A nanobody against the helical face of endoribonuclease L-PSP

A tryptophan on one helix of endoribonuclease L-PSP, its broad indole ring next to an arginine, was the most distinctive residue of the site considered here. A second helix bearing charged side chains and the adjoining loops completed the surface. The binder was a nanobody of 120 residues, altered step by step. All structures and outcomes described here were computed, and no affinity was measured.

Target sequence: MGDIVDVPGVTTGTSPYPSARRVGDLVFVSGQVSFDDTGHVVGTDVVEQTRHSLTRLDRVLAAAGTTLHDIASATVYLANAGDAPRFNEEWMRWFAAEHRPARATVVADLLDPQLLVEIQAIAVTGRGSTEGKEAE

Starting nanobody sequence: QVQLQESGGGSVQAGGSLRLSCVASGSISKIFLMDWYRQAPGKQRELVAGINQWGQPTYGDFVKGRFTISRDNAKNTVYLQMDSLKPEDTAVYYCAAIVRTTSGYSGEYWGHGTQVTVSS

Predicted starting complex, target first:
Amino acid sequence: MGDIVDVPGVTTGTSPYPSARRVGDLVFVSGQVSFDDTGHVVGTDVVEQTRHSLTRLDRVLAAAGTTLHDIASATVYLANAGDAPRFNEEWMRWFAAEHRPARATVVADLLDPQLLVEIQAIAVTGRGSTEGKEAE
Amino acid sequence: QVQLQESGGGSVQAGGSLRLSCVASGSISKIFLMDWYRQAPGKQRELVAGINQWGQPTYGDFVKGRFTISRDNAKNTVYLQMDSLKPEDTAVYYCAAIVRTTSGYSGEYWGHGTQVTVSS
Repeated sequence: MGDIVDVPGVTTGTSPYPSARRVGDLVFVSGQVSFDDTGHVVGTDVVEQTRHSLTRLDRVLAAAGTTLHDIASATVYLANAGDAPRFNEEWMRWFAAEHRPARATVVADLLDPQLLVEIQAIAVTGRGSTEGKEAE
Repeated sequence: QVQLQESGGGSVQAGGSLRLSCVASGSISKIFLMDWYRQAPGKQRELVAGINQWGQPTYGDFVKGRFTISRDNAKNTVYLQMDSLKPEDTAVYYCAAIVRTTSGYSGEYWGHGTQVTVSS
């Protein structure tokens, strides 16, 4: 059993998938693309679309009680292999070195031909320590 | 609601300096990025400099060490020190920020721009 998260402007209770699933300490976030809240593509290049996709990802993570820093794993789908250097430059602006998620990055056709990037993430919730420090 | 306000633009002779400021205000929980862009008439808008939430700067290739971005964490303010200015630096300079609001919404916000004019 997992908690269903639907974020206004991302998914509803009738969407074929939620914005995220929370299962114990894990948060599985559905792929985020550069849509506005009405389903129109925002941004004309991979950098603009990465920024918007990451802001949508942040909105979903926040609703699930997590942050971008809690992302342990990401899968990135790029429409064009030539975009990878610019994508990586923007990506690196969003993560400190010690918080960088594990990542696969692959080329794929996306469902809307205007989309250049999609990001799916798995985050781990926590308040800092997992060692049970309060055992005294 | 988030607002960005630029200041410090103006006219200067080639070789001179200007310092731009951008203040973010409103219902802000977190600022992920604060960036400066510029656009000259007939040209595409281009990144000049940016700074992330950890203070790490990014610069456009044309900057070549002439500009320095910095941030005052306590004031939600970013500064762009522009030295050795050239006539080709003439443009409208825009501040942009990616912000999470206190209501939990994350989005991109833009200032109205400030004119920089460099005369020979």

Residues are numbered sequentially along each chain, without an antibody numbering scheme. In the starting model, the target's Trp94 was surrounded by the binder's Phe32 and Leu33 from CDR1, Trp54 from CDR2 and Ile98 from CDR3. The target's Arg51 and Arg93 formed salt bridges with the binder's Asp35, and the target's Asp58 paired with Arg100 of CDR3. Every replacement was made in the binder, starting from the best design so far.

The first step was L33A, and the predicted outcome was a large loss of affinity. The binder's Leu33 had rested against the target's Arg93 and Trp94, whereas the alanine variant could not be placed reliably on the target. A methyl group was probably too short to cover these residues.

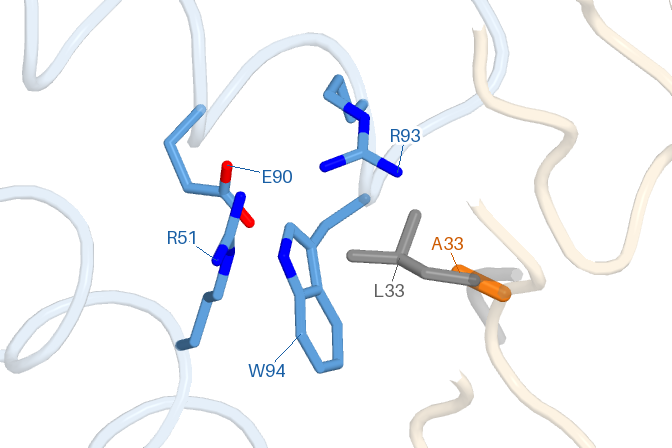
L33A beside the target's Arg93 and Trp94, with the old side chain in gray, the new one in orange and target residues in blue. Dashes in these pictures mark polar contacts in a single prediction; only those that persist from model to model count as bonds in the text.

With W54H, the binder appeared in the model to bind much less tightly. The tryptophan had lain against the target's His69, Trp94, Phe95 and Ala96. Histidine gave up this packing for a hydrogen bond to the target's Glu134, which suggested that a small polar ring was a poor substitute on a mostly nonpolar patch.

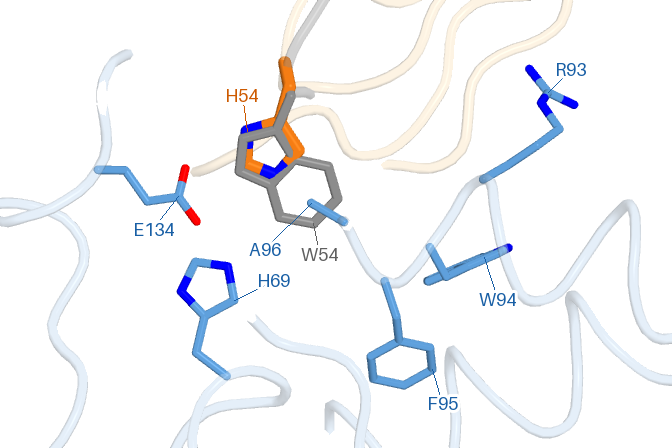
W54H with the target's His69, Trp94, Phe95, Ala96 and Glu134.

With F32L and N52K in place, the binder was predicted to fall far below the best design so far, still the starting sequence. Its Phe32 had touched the target's Asp58, Leu68 and Trp94, and its Asn52 had hydrogen bonded to the backbone of the target's Arg93. No dependable complex emerged. Losing an aromatic ring or bringing a positive charge near an arginine could each have been costly, but their effects could not be separated.

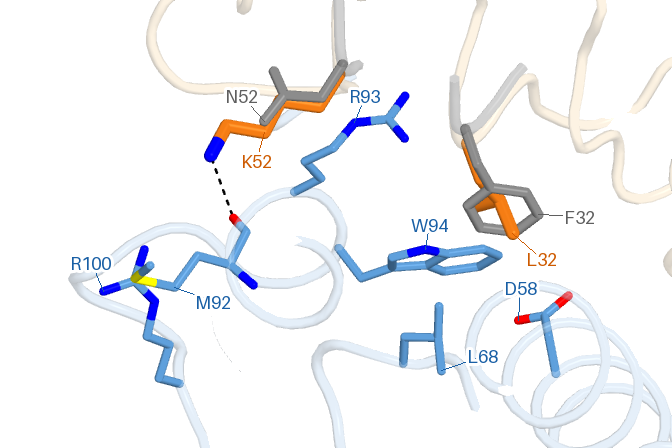
F32L and N52K with the target's Asp58, Leu68, Arg93 and Trp94.

According to the structural model, W54F increased binding. Phenylalanine kept the contacts with the target's Phe95 and Ala96 while releasing His69 and Trp94. Elsewhere, the target's Arg51 gained packing from the binder's Ile98 and a salt bridge from its Glu108. A compact nonpolar ring may have let the binder settle more favorably, and W54F was carried forward.

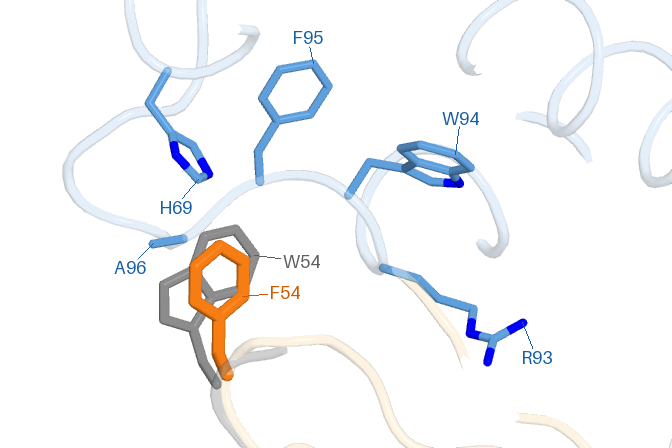
W54F with the target's His69, Trp94, Phe95 and Ala96.

The next replacement, F54I, sharply lowered the predicted affinity. Isoleucine reached the target's Ala96 but no longer Phe95, and the binder's Ser106 lost its packing against the target's Arg59. Hydrophobicity alone seemed insufficient, perhaps because a branched chain could not reproduce the flat face of a ring.

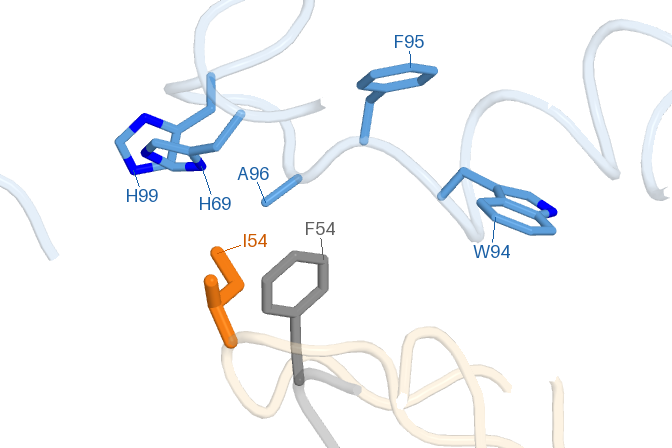
F54I with the target's Phe95 and Ala96.

For L33A together with F54Q, the computed result was a large loss of affinity. The binder's Leu33 had covered the target's Arg93 and Trp94, and its Phe54 had met Phe95 and Ala96; with both replaced, the model found no convincing arrangement. Because L33A had done as much alone, little could be concluded about glutamine.

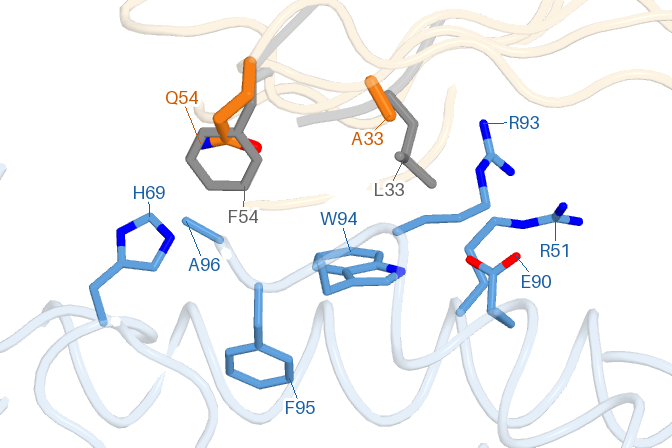
L33A and F54Q laid onto the earlier design's pose, with the target's Arg93, Trp94, Phe95 and Ala96.

With Q53E, the binder was expected to hold the target about as tightly as before. This CDR2 glutamine had only grazed the target's Trp94. Glutamate formed a hydrogen bond to the target's His69 but approached the like charge of its Glu131, and the bridge from the binder's Glu108 to the target's Arg51 disappeared. Gains and losses may have cancelled, and glutamine was retained.

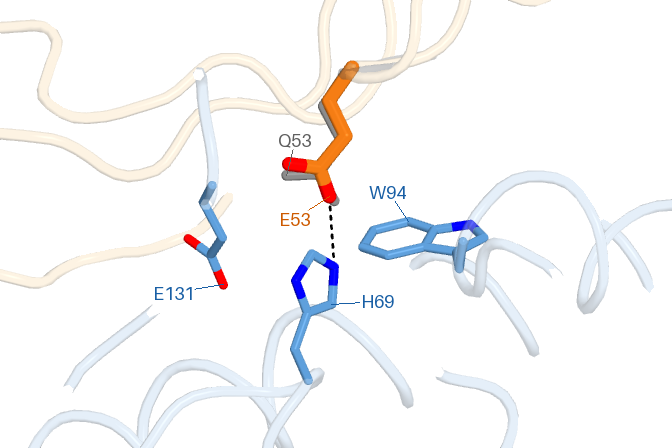
Q53E with the target's His69, Trp94 and Glu131.

Carrying D35N, the binder greatly underperformed the best design so far in the prediction. The salt bridge from its Asp35 to the target's Arg93 became a hydrogen bond from a neutral amide. Since the two side chains are nearly the same shape, the negative charge was probably what this arginine-rich part of the site required.

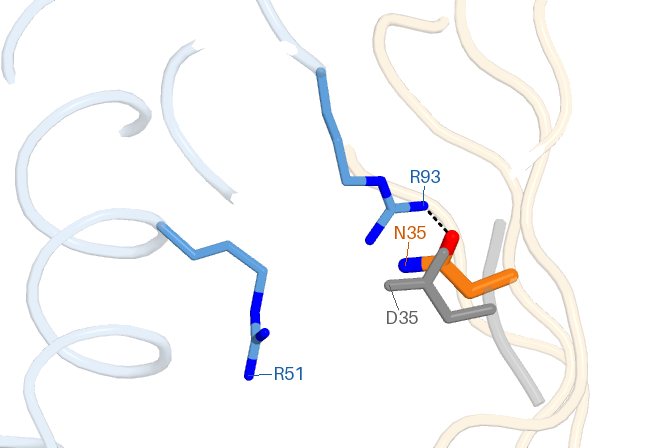
D35N with the target's Arg51 and Arg93.

In the model, L33Y combined with I98L left binding essentially unaffected. Tyrosine preserved the packing against the target's Arg93 and Trp94 and added hydrogen bonds to its Arg51 and Glu90, while leucine kept the isoleucine's contacts and also reached the target's Thr55. The binder's Lys30 gained a salt bridge to the target's Asp58. However, the binder's Phe32 parted from Leu68 of the target, and its Tyr37 and Ser106 lost hydrogen bonds. The exchange seemed roughly even, and neither replacement was kept.

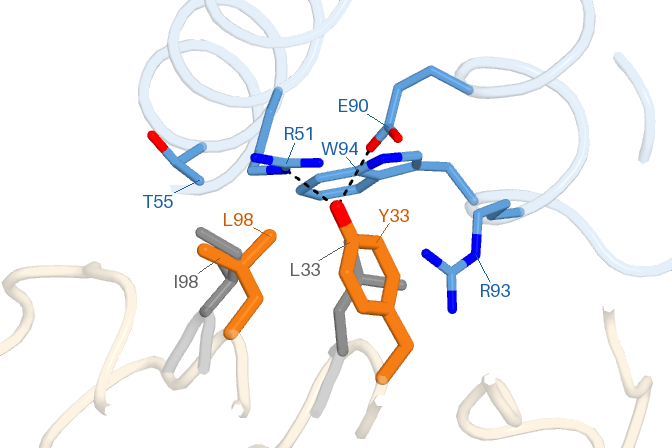
L33Y and I98L with the target's Arg51, Thr55, Glu90, Arg93 and Trp94.

The replacement L33W lowered the predicted affinity greatly. Where leucine had fitted against the target's Arg93 and Trp94, tryptophan yielded no credible complex. As tyrosine had been accommodated in the preceding step, the difficulty was more likely the width of the fused rings than aromatic character.

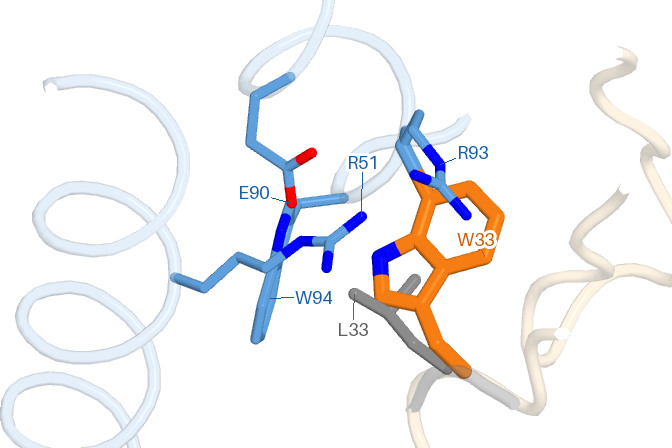
L33W with the target's Arg51, Glu90, Arg93 and Trp94.

For F54L, the predicted outcome was a steep loss of affinity. Leucine touched the target's His69 in place of Phe95 and Ala96, and a regained salt bridge between the binder's Asp35 and the target's Arg51 did not compensate. Like isoleucine, it seemed unable to do the work of an aromatic ring.

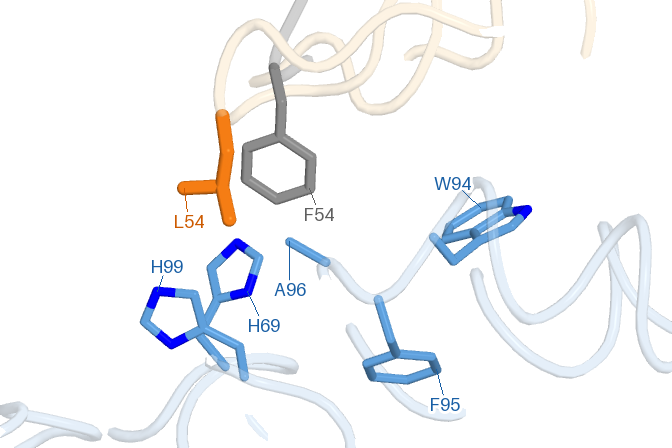
F54L with the target's His69, Phe95 and Ala96.

With Q53P, the modelled binder held the target far less tightly. Proline pressed against the target's Trp94, which glutamine had only brushed, but the binder shifted and its Ser106 lost a hydrogen bond to the target's Asp58. Proline restricts the backbone, and may have distorted the loop between the binder's Asn52 and Phe54.

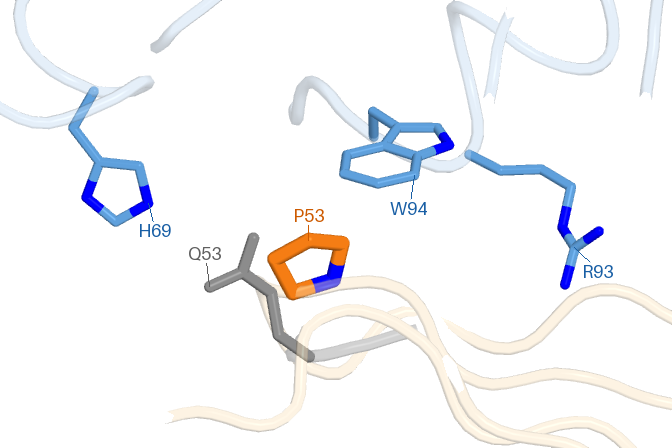
Q53P with the target's His69, Arg93 and Trp94.

With I98V in place, the binder was predicted to outperform the best design so far. Valine, one carbon smaller, met the same target residues, Arg51 and Trp94. The new contacts lay elsewhere, at the target's Glu131, which packed against the binder's Lys30 and formed a salt bridge with CDR3 Arg100. The smaller side chain may have allowed a subtle adjustment of fit, although the local contacts did not explain the gain. I98V was carried forward.

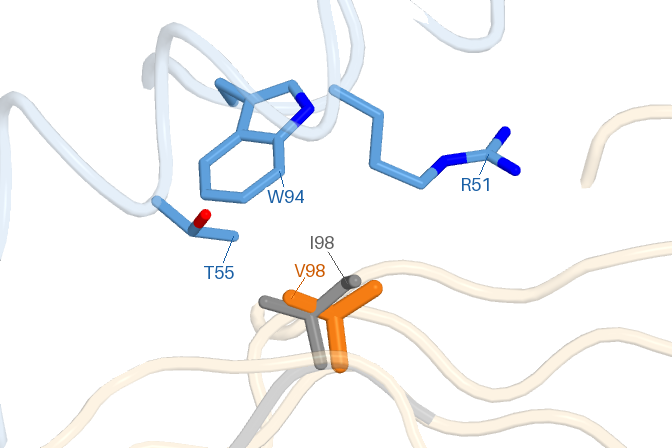
I98V with the target's Arg51, Thr55 and Trp94.

According to the model, F54S decreased binding. In the current design, phenylalanine touched the target's His69, Phe95, Ala96 and Glu134, whereas serine made no lasting contact, and the newly gained interactions with Glu131 also vanished. Serine was presumably too small to reach the patch.

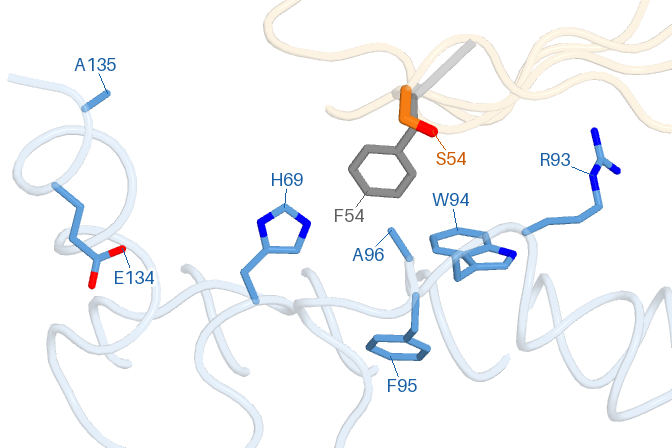
F54S with the target's His69, Phe95, Ala96 and Glu134.

The replacement T58I raised the predicted affinity. This CDR2 threonine had hydrogen bonded to the target's Arg93 at the start, but by now scarcely reached it. Isoleucine packed against the arginine, whose long side chain offers nonpolar surface as well as charge. That added cover probably accounted for the gain, and T58I joined the design.

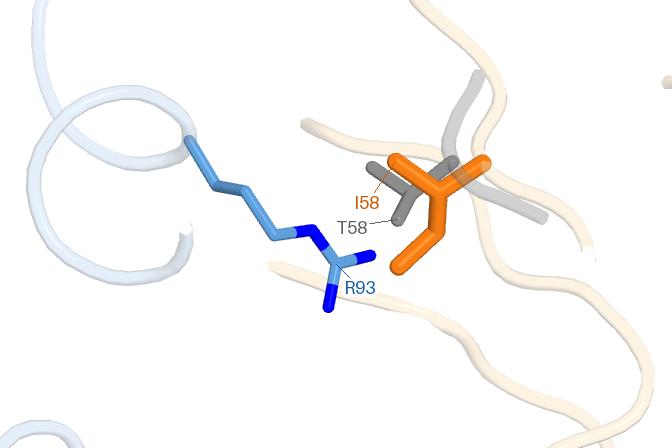
T58I with the target's Arg93.

For L33Y, now made alone, the prediction was no appreciable change in affinity. Tyrosine kept the leucine's contacts with the target's Arg51, Arg93 and Trp94 and again hydrogen bonded to Arg51 and Glu90. The binder's Glu108 gained packing against the target's Arg51, but its Asp35 lost a salt bridge there and its Asn52 stopped packing against Arg93. The new bonds apparently did little more than replace old interactions, so leucine stayed.

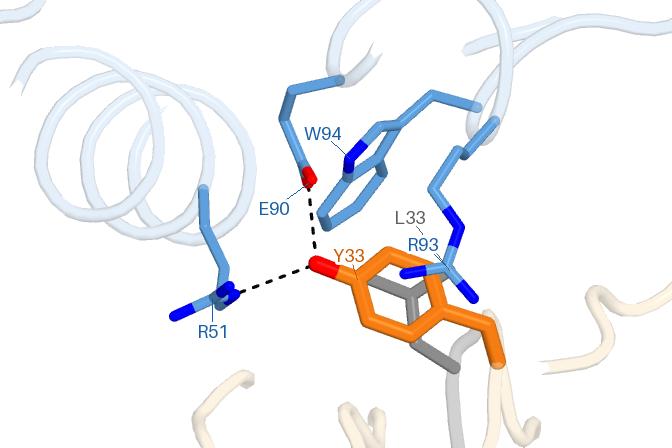
L33Y with the target's Arg51, Glu90, Arg93 and Trp94.

With K30I and V99I together, the binder appeared in the model to bind more tightly. Neither position, in CDR1 and CDR3 respectively, touched the target consistently before or after. The binder's Val98 newly reached the target's Thr55, and CDR3 Arg100 gained contact with the target's Ala62 and the backbone of Thr66, while the binder's Asp35 and Ser106 gave up some interactions. An indirect effect on the loops was plausible, but could not be assigned to either replacement. Both were kept.

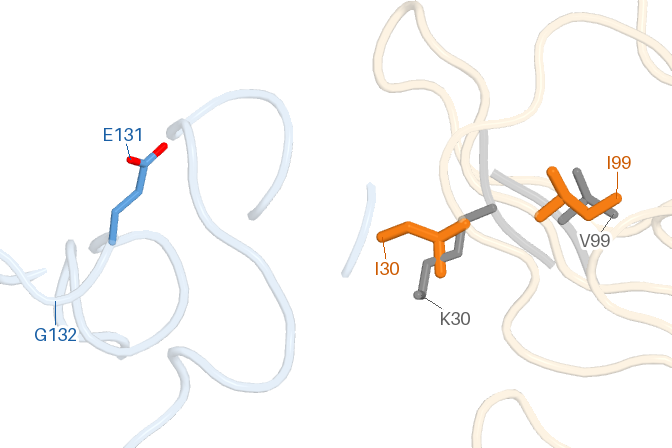
K30I and V99I with the target's Glu131 and Gly132.

This was the best design overall, combining K30I, W54F, T58I, I98V and V99I. It was predicted to bind far better than the starting nanobody, with a confidently modelled interface.

Final nanobody sequence: QVQLQESGGGSVQAGGSLRLSCVASGSISIIFLMDWYRQAPGKQRELVAGINQFGQPIYGDFVKGRFTISRDNAKNTVYLQMDSLKPEDTAVYYCAAVIRTTSGYSGEYWGHGTQVTVSS

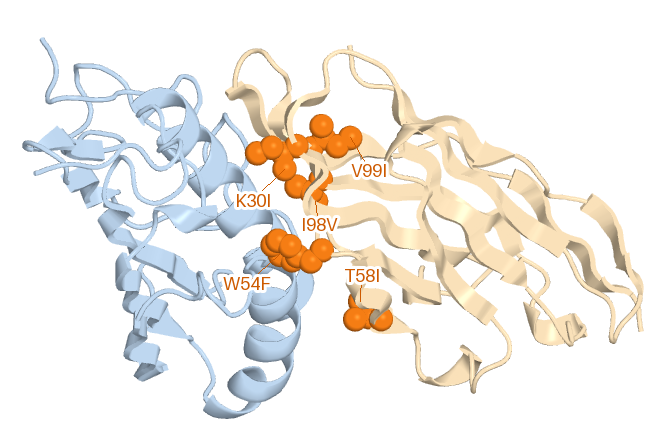
The final complex, with the target in pale blue, the binder in pale orange and the side chains that differ from the start as orange spheres.

The predictions favored a binder that enclosed the target's Trp94 with nonpolar side chains of suitable size: phenylalanine retained at 32, leucine or tyrosine at 33, and valine at 98. The target's Phe95 and Ala96 were best served by phenylalanine at binder position 54. The target's Arg93 called for a negative charge at 35 and nonpolar cover from isoleucine at 58, with the binder's Asn52 bonding to its backbone. Along the other helix, the binder's Tyr37, Arg100, Tyr105, Ser106 and Glu108 supplied polar partners for the target's Arg51, His52, Asp58 and Arg59, although these positions were never varied.

The models disfavored alanine or tryptophan at binder position 33, neutral asparagine at 35, proline at 53, aliphatic or small polar side chains at 54, and the pairing of leucine at 32 with lysine at 52. Added hydrogen bonds brought no predicted benefit when existing interactions were lost in exchange.